The target is a DUF5655 domain-containing protein from Planctomycetota.

Target sequence: MSDDFQSRLESAIARGRRRAEHEASQERQKEMSEEELKRLHTSYRLSLSEQIETAVRRVADHFPGFRYESVFGEEGWGAACYRDDLRLDAGRRTNLYSRLELVIRPYSDLRVLDLKGKGTVMNRELFNRTHYTKIAEVETEDFSQLIDSWAIEYAEMYSAKSSTS

Starting minibinder sequence: NSEPFTSEEVAKLRRELLRTLRKNKGKLPPSSAEELEDFISSDLFARMLRGGDSELARALIRFMRRIARAQ

A model of the two together, with the target as the first chain:
Amino acid sequence: MSDDFQSRLESAIARGRRRAEHEASQERQKEMSEEELKRLHTSYRLSLSEQIETAVRRVADHFPGFRYESVFGEEGWGAACYRDDLRLDAGRRTNLYSRLELVIRPYSDLRVLDLKGKGTVMNRELFNRTHYTKIAEVETEDFSQLIDSWAIEYAEMYSAKSSTS
Amino acid sequence: NSEPFTSEEVAKLRRELLRTLRKNKGKLPPSSAEELEDFISSDLFARMLRGGDSELARALIRFMRRIARAQ
């Protein structure tokens, strides 16, 4: 009789330990290897960087004077478009620059696919954004939609700003 | 084509892509060149092509052409 509580307590503790061990084992079985994650990341990065080039090229082609470049540096793979303008402001000449840059960043220890976008219109930074998802959980359509959305947003902002001069 | 690659076609494409990458390594940061070489050499690359992902092959070919044209 007096040992019933102690026995039940010990059993509950043992069950809790077994449950934790089972959950840890299942988690290890579900994890992709580091090498598989790196390779999958590269495949996404190649595909999405091409979609970035398409979207950014279309922005560049829509506005006269924009130049286009592919980006494949240390910061990521993607594209940029840019232009320089001259404004007379109270008799002064001011150089105004505009740039849209979208990249997929390199693989990192965070194990994420990472989209970064920077938009500058006539010397004003309008956005500097990051969107990321665990590589194993990526839905490429979500990234594709963001790429198009950010490029379209930039074009809207540039058009509005350039029209007010 | 949209058909899956045979193992022989994968080996041929891998050799061609690696040759092009090595010719143009100076146009990429060393880390990017290493990453591409590792990917092209990987079993995952082969599995995706044999599984019918011909868009991956085309994306890589277009990417290599962009690098080759870069200054």
């Amino acid at each position: 009789m007096s040992d019933d509580f102690q026995s039940r307590l010990e059993s509950a503790i043992a069950r809790g330990r077994r449950r934790a061990e089972h959950e840890a084992s299942q988690e290890r079985q579900k994890e992709m290897s580091e090498e598989e994650l790196k390779r999958l990341h590269t495949s996404y990065r190649l595909s999405l960087s091409e979609q970035i080039e398409t979207a950014v090229r279309r922005v560049a082609d829509h506005f006269p004077g924009f130049r286009y470049e592919s980006v494949f540096g240390e910061e990521g793979w993607g594209a940029a478009c840019y232009r320089d303008d001259l404004r007379l402001d109270a008799g002064r000449r001011t150089n105004l620059y505009s740039r849209l840059e979208l990249v997929i960043r390199p693989y990192s220890d965070l194990r994420v696919l990472d989209l970064k976008g920077k938009g500058t219109v006539m010397n004003r930074e309008l956005f500097n954004r990051t969107h990321y998802t665990k590589i194993a959980e990526v839905e490429t359509e979500d990234f594709s939609q963001l790429i198009d959305s950010w490029a379209i947003e930039y074009a809207e902002m540039y058009s509005a700003k350039s029209s007010t001069s | 084509n949209s058909e899956p690659f045979t193992s022989e076609e994968v080996a041929k494409l891998r050799r061609e892509l690696l040759r092009t990458l090595r010719k143009n390594k100076g146009k990429l940061p060393p880390s990017s060149a290493e990453e591409l070489e590792d990917f092209i050499s990987s079993d995952l690359f082969a599995r995706m092509l044999r599984g019918g992902d011909s868009e991956l092959a085309r994306a890589l070919i277009r990417f290599m052409r962009r690098i080759a044209r870069a200054q």

All structures and binding outcomes here are computed predictions, not measurements.

Round 1 makes the binder replacements p.Glu35Met, p.Leu36His and p.Ala70Gly. Computed binding goes down sharply, and the starting design remains the parent, the best design so far. In the parent, Glu35 on helix 2 hydrogen-bonds to target Thr42 and forms a salt bridge with Arg45, Leu36 rests against target Leu46 and Trp77, and Ala70 grazes target Phe72. The variant cannot be placed reliably. A polar histidine may suit that hydrophobic patch poorly, but no replacement is tested alone.

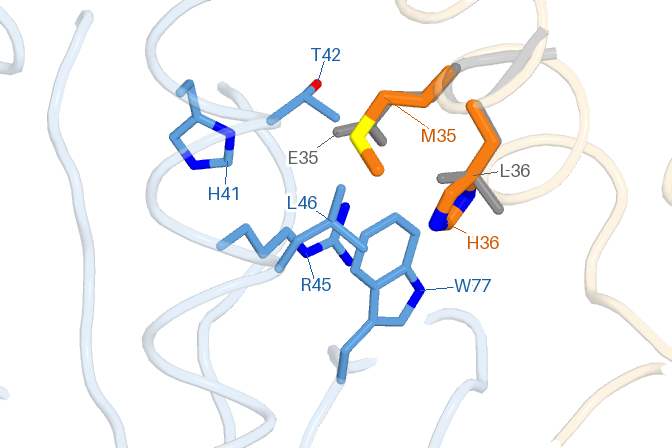
p.Glu35Met and p.Leu36His overlaid on the parent's pose near target Thr42, Arg45, Leu46 and Trp77, with old side chains gray, new ones orange and target residues blue. Only one of the repeated predictions is pictured each time, with dashes for its possible hydrogen bonds; the discussion ignores those that don't recur across predictions.

Round 2 combines p.Lys27Trp, p.Glu35Tyr and p.Asp38Gln. The predicted effect is strongly negative, and they are dropped. The parent's Lys27 has no stable contact, its Asp38 only brushes target Arg39, and its Glu35 engages target Thr42 and Arg45. The added aromatic bulk may be hard to accommodate, but without a dependable model of the complex the cause stays open.

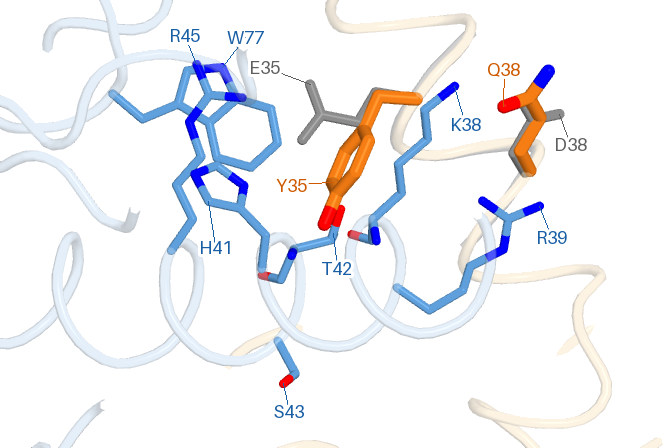
p.Glu35Tyr and p.Asp38Gln overlaid on the parent's pose near target Arg39, Thr42 and Arg45.

Round 3 tries p.Pro30Asn and p.Glu35Gln. Computed binding holds about level, so the parent stays. Binder position 30 loses a faint contact with target Glu74, and Gln35 gives up the hydrogen bond and salt bridge, only skimming target Thr42, Arg45 and Tyr107. New contacts may compensate: binder Asp38 pairs with target Arg39, and binder Leu56 meets target Ser43.

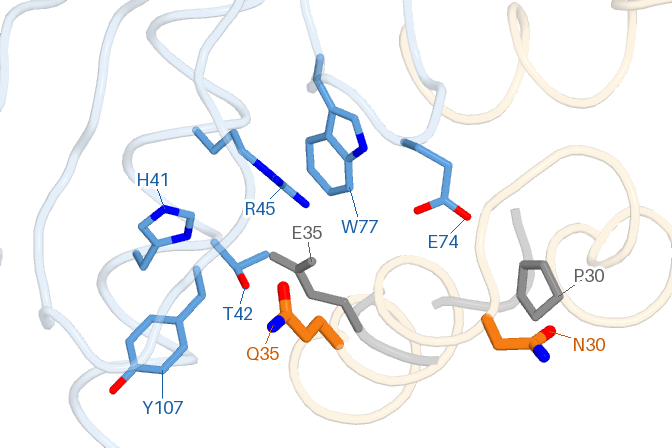
p.Glu35Gln and p.Pro30Asn with target Thr42, Arg45, Glu74 and Tyr107.

Round 4 introduces p.Phe39Ser, p.Phe63Leu and p.Arg66Glu. Computed binding falls steeply, and none is kept. The parent's Phe39 lies across target Arg39, Thr42, Ser43 and Leu46, its Phe63 sits against target Leu46, Phe72 and Trp77, and its Arg66 forms a salt bridge with target Glu53. No reliable binding mode emerges for the variant. Losing both rings and placing an acid beside target Glu53 could each contribute.

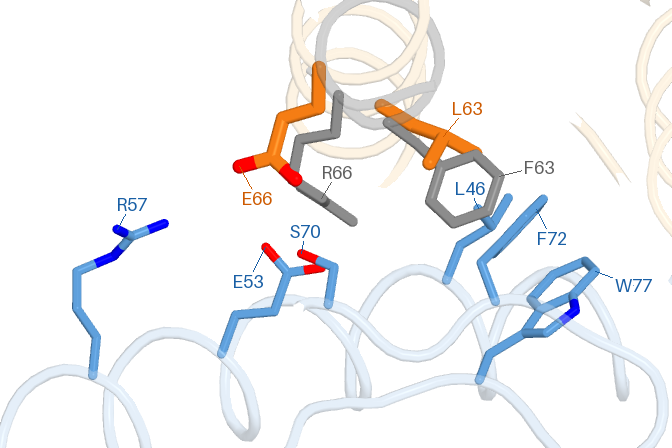
p.Arg66Glu and p.Phe63Leu with target Leu46, Glu53, Phe72 and Trp77.

Round 5 pairs p.Ser32Asp with p.Arg62Met. The predicted effect is strongly positive, and this variant becomes the parent. Asp32 keeps the serine's hydrogen bond and packing with target Trp77, and its negative charge adds a salt bridge to target Arg45. Met62 loses the arginine's salt bridge to target Glu50, but binder Arg58 takes it over. Binder Asp38 and Leu56 also engage target Arg39 and Ser43, respectively. The new charge pair at 32 is a plausible cause, though the replacements are not separated.

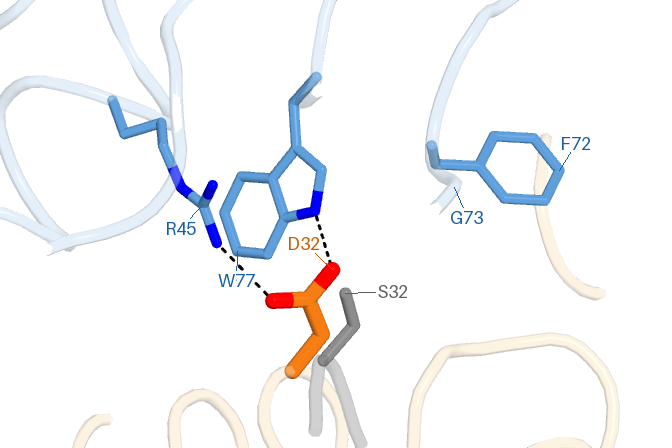
p.Ser32Asp with target Arg45 and Trp77.

Round 6 makes p.Glu35Asn alone. Computed binding goes up, and Asn35 is carried forward. The shorter, neutral side chain gives up the hydrogen bond to target Thr42 and the salt bridge to Arg45, and only grazes target Lys38 and Thr42. Lost contacts do not explain a gain. Possibly, with binder Asp32 now paired to target Arg45, another acid nearby adds more repulsion than attraction.

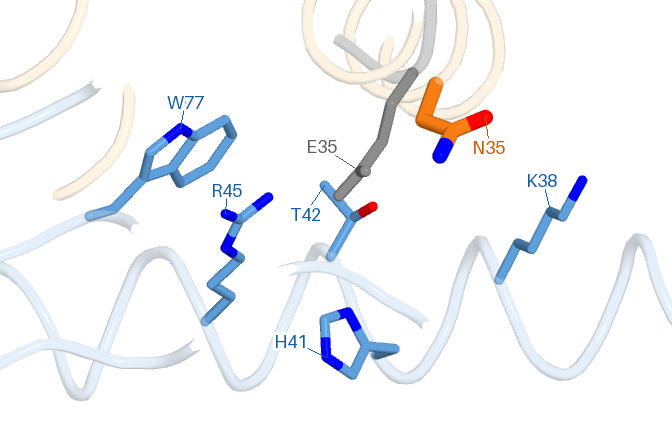
p.Glu35Asn with target Lys38, Thr42 and Arg45.

Round 7 tests p.Phe63Leu and p.Arg66Pro in helix 4. The predicted effect is large and negative, so the parent stands. Leu63 still reaches target Phe72 and Trp77 but not Leu46, and Pro66 loses the salt bridge to target Glu53. Binder Ala59 picks up target Leu46, while binder Ala70 comes off target Phe72. Proline may also distort the helix, and either replacement could account for the drop.

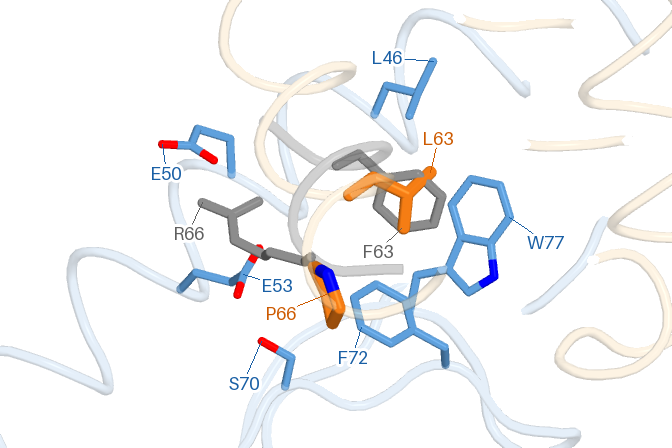
p.Phe63Leu and p.Arg66Pro with target Leu46, Glu53, Phe72 and Trp77.

Round 8 brings p.Asn1Ser, p.Ser2Asn and p.Ile67Val. Computed binding is essentially unchanged, and the set is not adopted. The binder's first two residues make no lasting contact before or after. Val67 settles against target Phe72, which isoleucine only brushes, without an evident benefit.

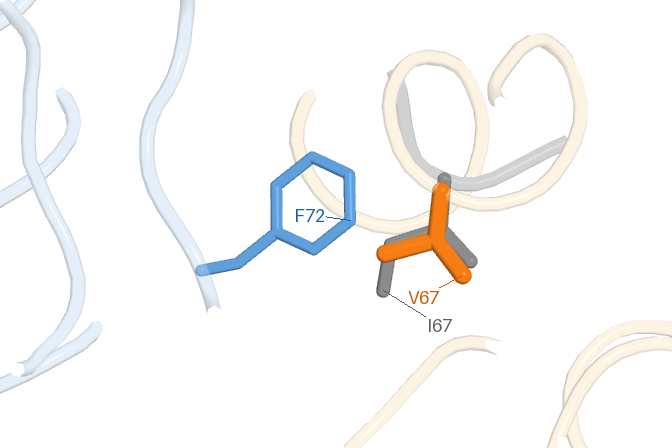
p.Ile67Val with target Phe72.

Round 9 is p.Asn24His. The predicted effect is neutral, and the parent is retained. Neither side chain at this helix 1 position holds a contact with the target.

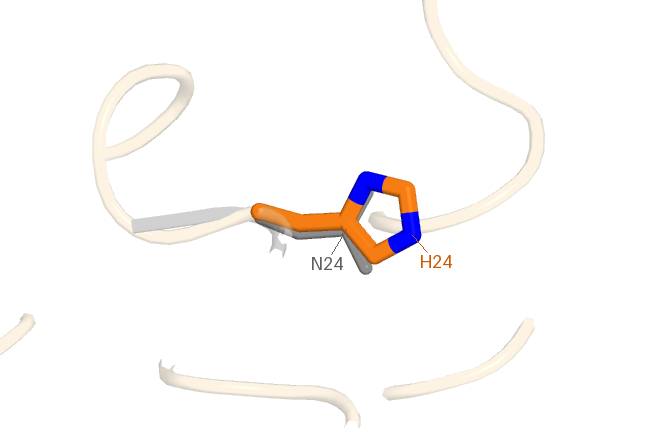
p.Asn24His, with no target residue close enough to draw.

Round 10 makes p.Glu55Lys and p.Ile61Val. Computed binding stays about the same, and neither is taken up. Both positions lie on helix 4 without engaging the target, which may be why even a charge reversal is tolerated.

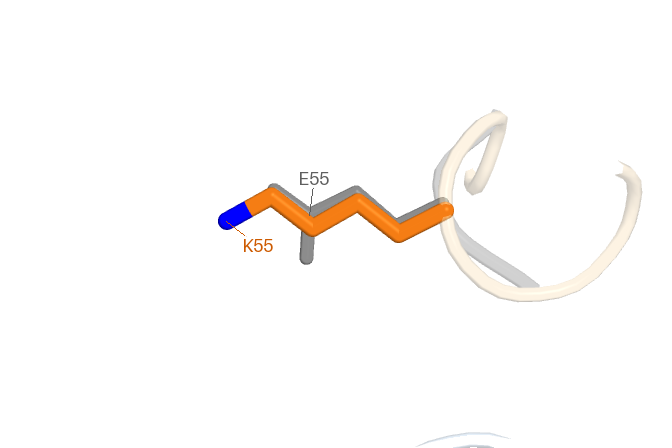
p.Glu55Lys, with no target residue in drawing range.

Round 11 tries p.Asp38Leu. Computed binding goes down, and Asp38 stays. The aspartate forms a salt bridge with target Arg39, whereas uncharged leucine finds no stable partner. Because the replacement comes alone, it suggests that this charge pair matters.

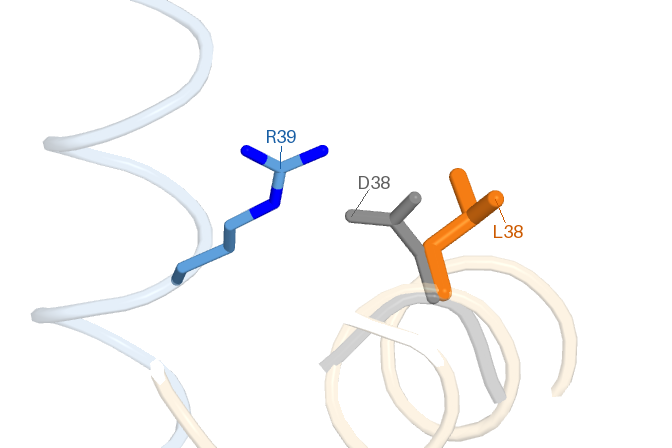
p.Asp38Leu with target Arg39.

Round 12 combines p.Ser31Asp, p.Glu55Lys and p.Ile67Val. The predicted effect is positive, and all three enter the parent. Binder positions 31 and 55 have no persistent contact before or after. Val67 closes onto target Phe72, while binder Leu36 loses touch with target Leu46. Lys55 and Val67 each appear in an earlier neutral round, which points to Asp31 or to the combination, but the contacts do not settle it.

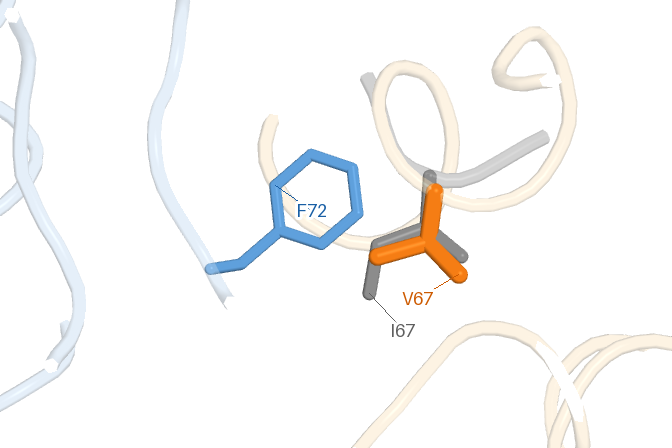
p.Ile67Val beside target Phe72.

Round 13 makes p.Leu36Val. Computed binding drops, so leucine is kept. Both side chains lie against target Trp77, but in the variant binder Val67 leaves target Phe72 and binder Met62 moves against target Glu50. The shorter, beta-branched valine may shift how the helices sit, or be less stable within helix 2.

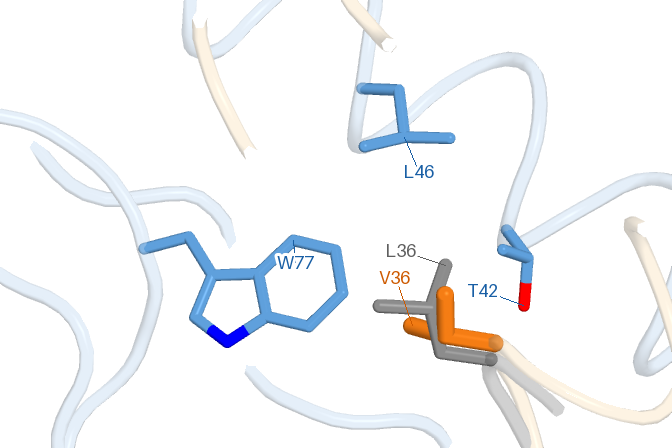
p.Leu36Val with target Thr42, Leu46 and Trp77.

Round 14 introduces p.Phe5Met, p.Arg22Glu and p.Arg50Glu. There is no appreciable predicted effect, and the parent is unchanged. These binder positions, in a loop, helix 1 and helix 3, make no sustained target contact in either design.

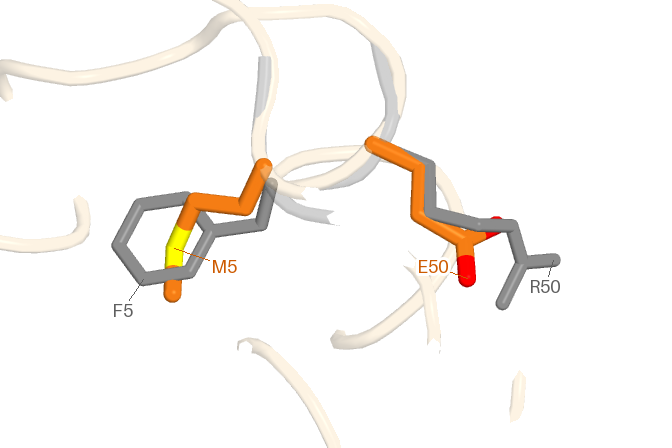
p.Phe5Met and p.Arg50Glu, with no target residue near enough to show.

Round 15 tests p.Arg22Glu, p.Asn24His and p.Pro29Val. Computed binding hardly moves, and none is carried forward. Binder positions 22 and 24 remain out of contact. In the loop, Val29 covers target Gly73 and Glu74 as proline does, so the ring seems unnecessary for that contact.

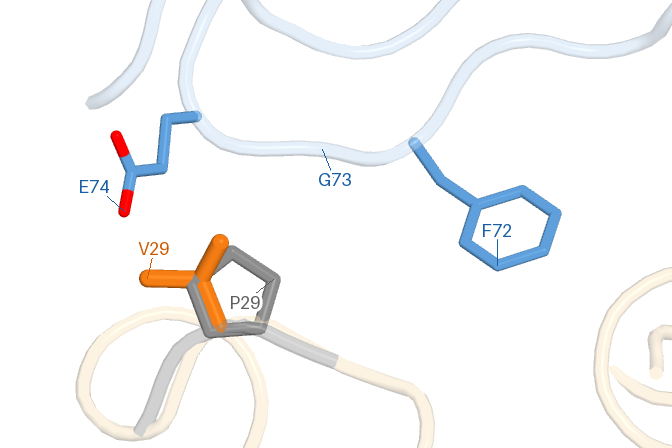
p.Pro29Val with target Phe72, Gly73 and Glu74.

Round 16 is p.Lys27Phe. Its predicted effect is negative, and Lys27 remains. Both side chains only graze target Phe72, so the ring gains no real packing. Elsewhere, binder Arg66 loses a salt bridge to target Glu50, an indirect change that may explain the decline.

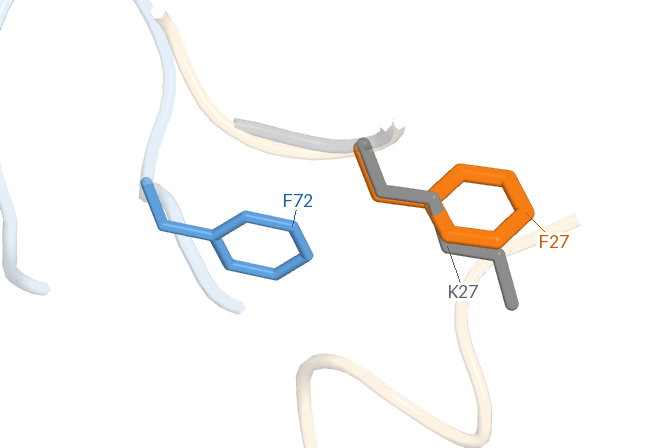
p.Lys27Phe with target Phe72.

The best design overall comes from round 12, with computed binding far above the start and a confidently predicted interface. It carries p.Ser31Asp, p.Ser32Asp, p.Glu35Asn, p.Glu55Lys, p.Arg62Met and p.Ile67Val.

Final sequence: NSEPFTSEEVAKLRRELLRTLRKNKGKLPPDDAENLEDFISSDLFARMLRGGDSKLARALIMFMRRVARAQ

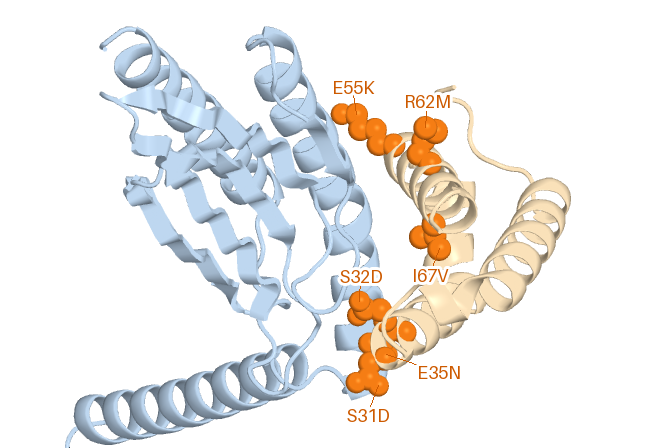
The final complex, with the target pale blue, the binder pale orange and side chains that differ from the start as orange spheres.

The predictions favor a binder that covers target Leu46, Phe72 and Trp77 with hydrophobic side chains. Binder Phe39, Phe63 and Leu36 form the center, supported by Leu28, Leu56, Leu60, Val67 and Ala70. Around it they favor complementary charges: acids at binder positions 32 and 38 for target Arg45 and Arg39, and arginines at binder positions 58 and 66 for target Glu50 and Glu53. Once the binder has Asp32, neutral asparagine is preferred to glutamate at 35.

Single replacements argue against leucine at binder position 38, valine at 36 and phenylalanine at 27. Combined rounds argue, less specifically, against shrinking Phe39 or Phe63, an acid or proline at 66, histidine at 36, and methionine or tyrosine at 35. Replacements away from the interface mostly leave computed binding where it is.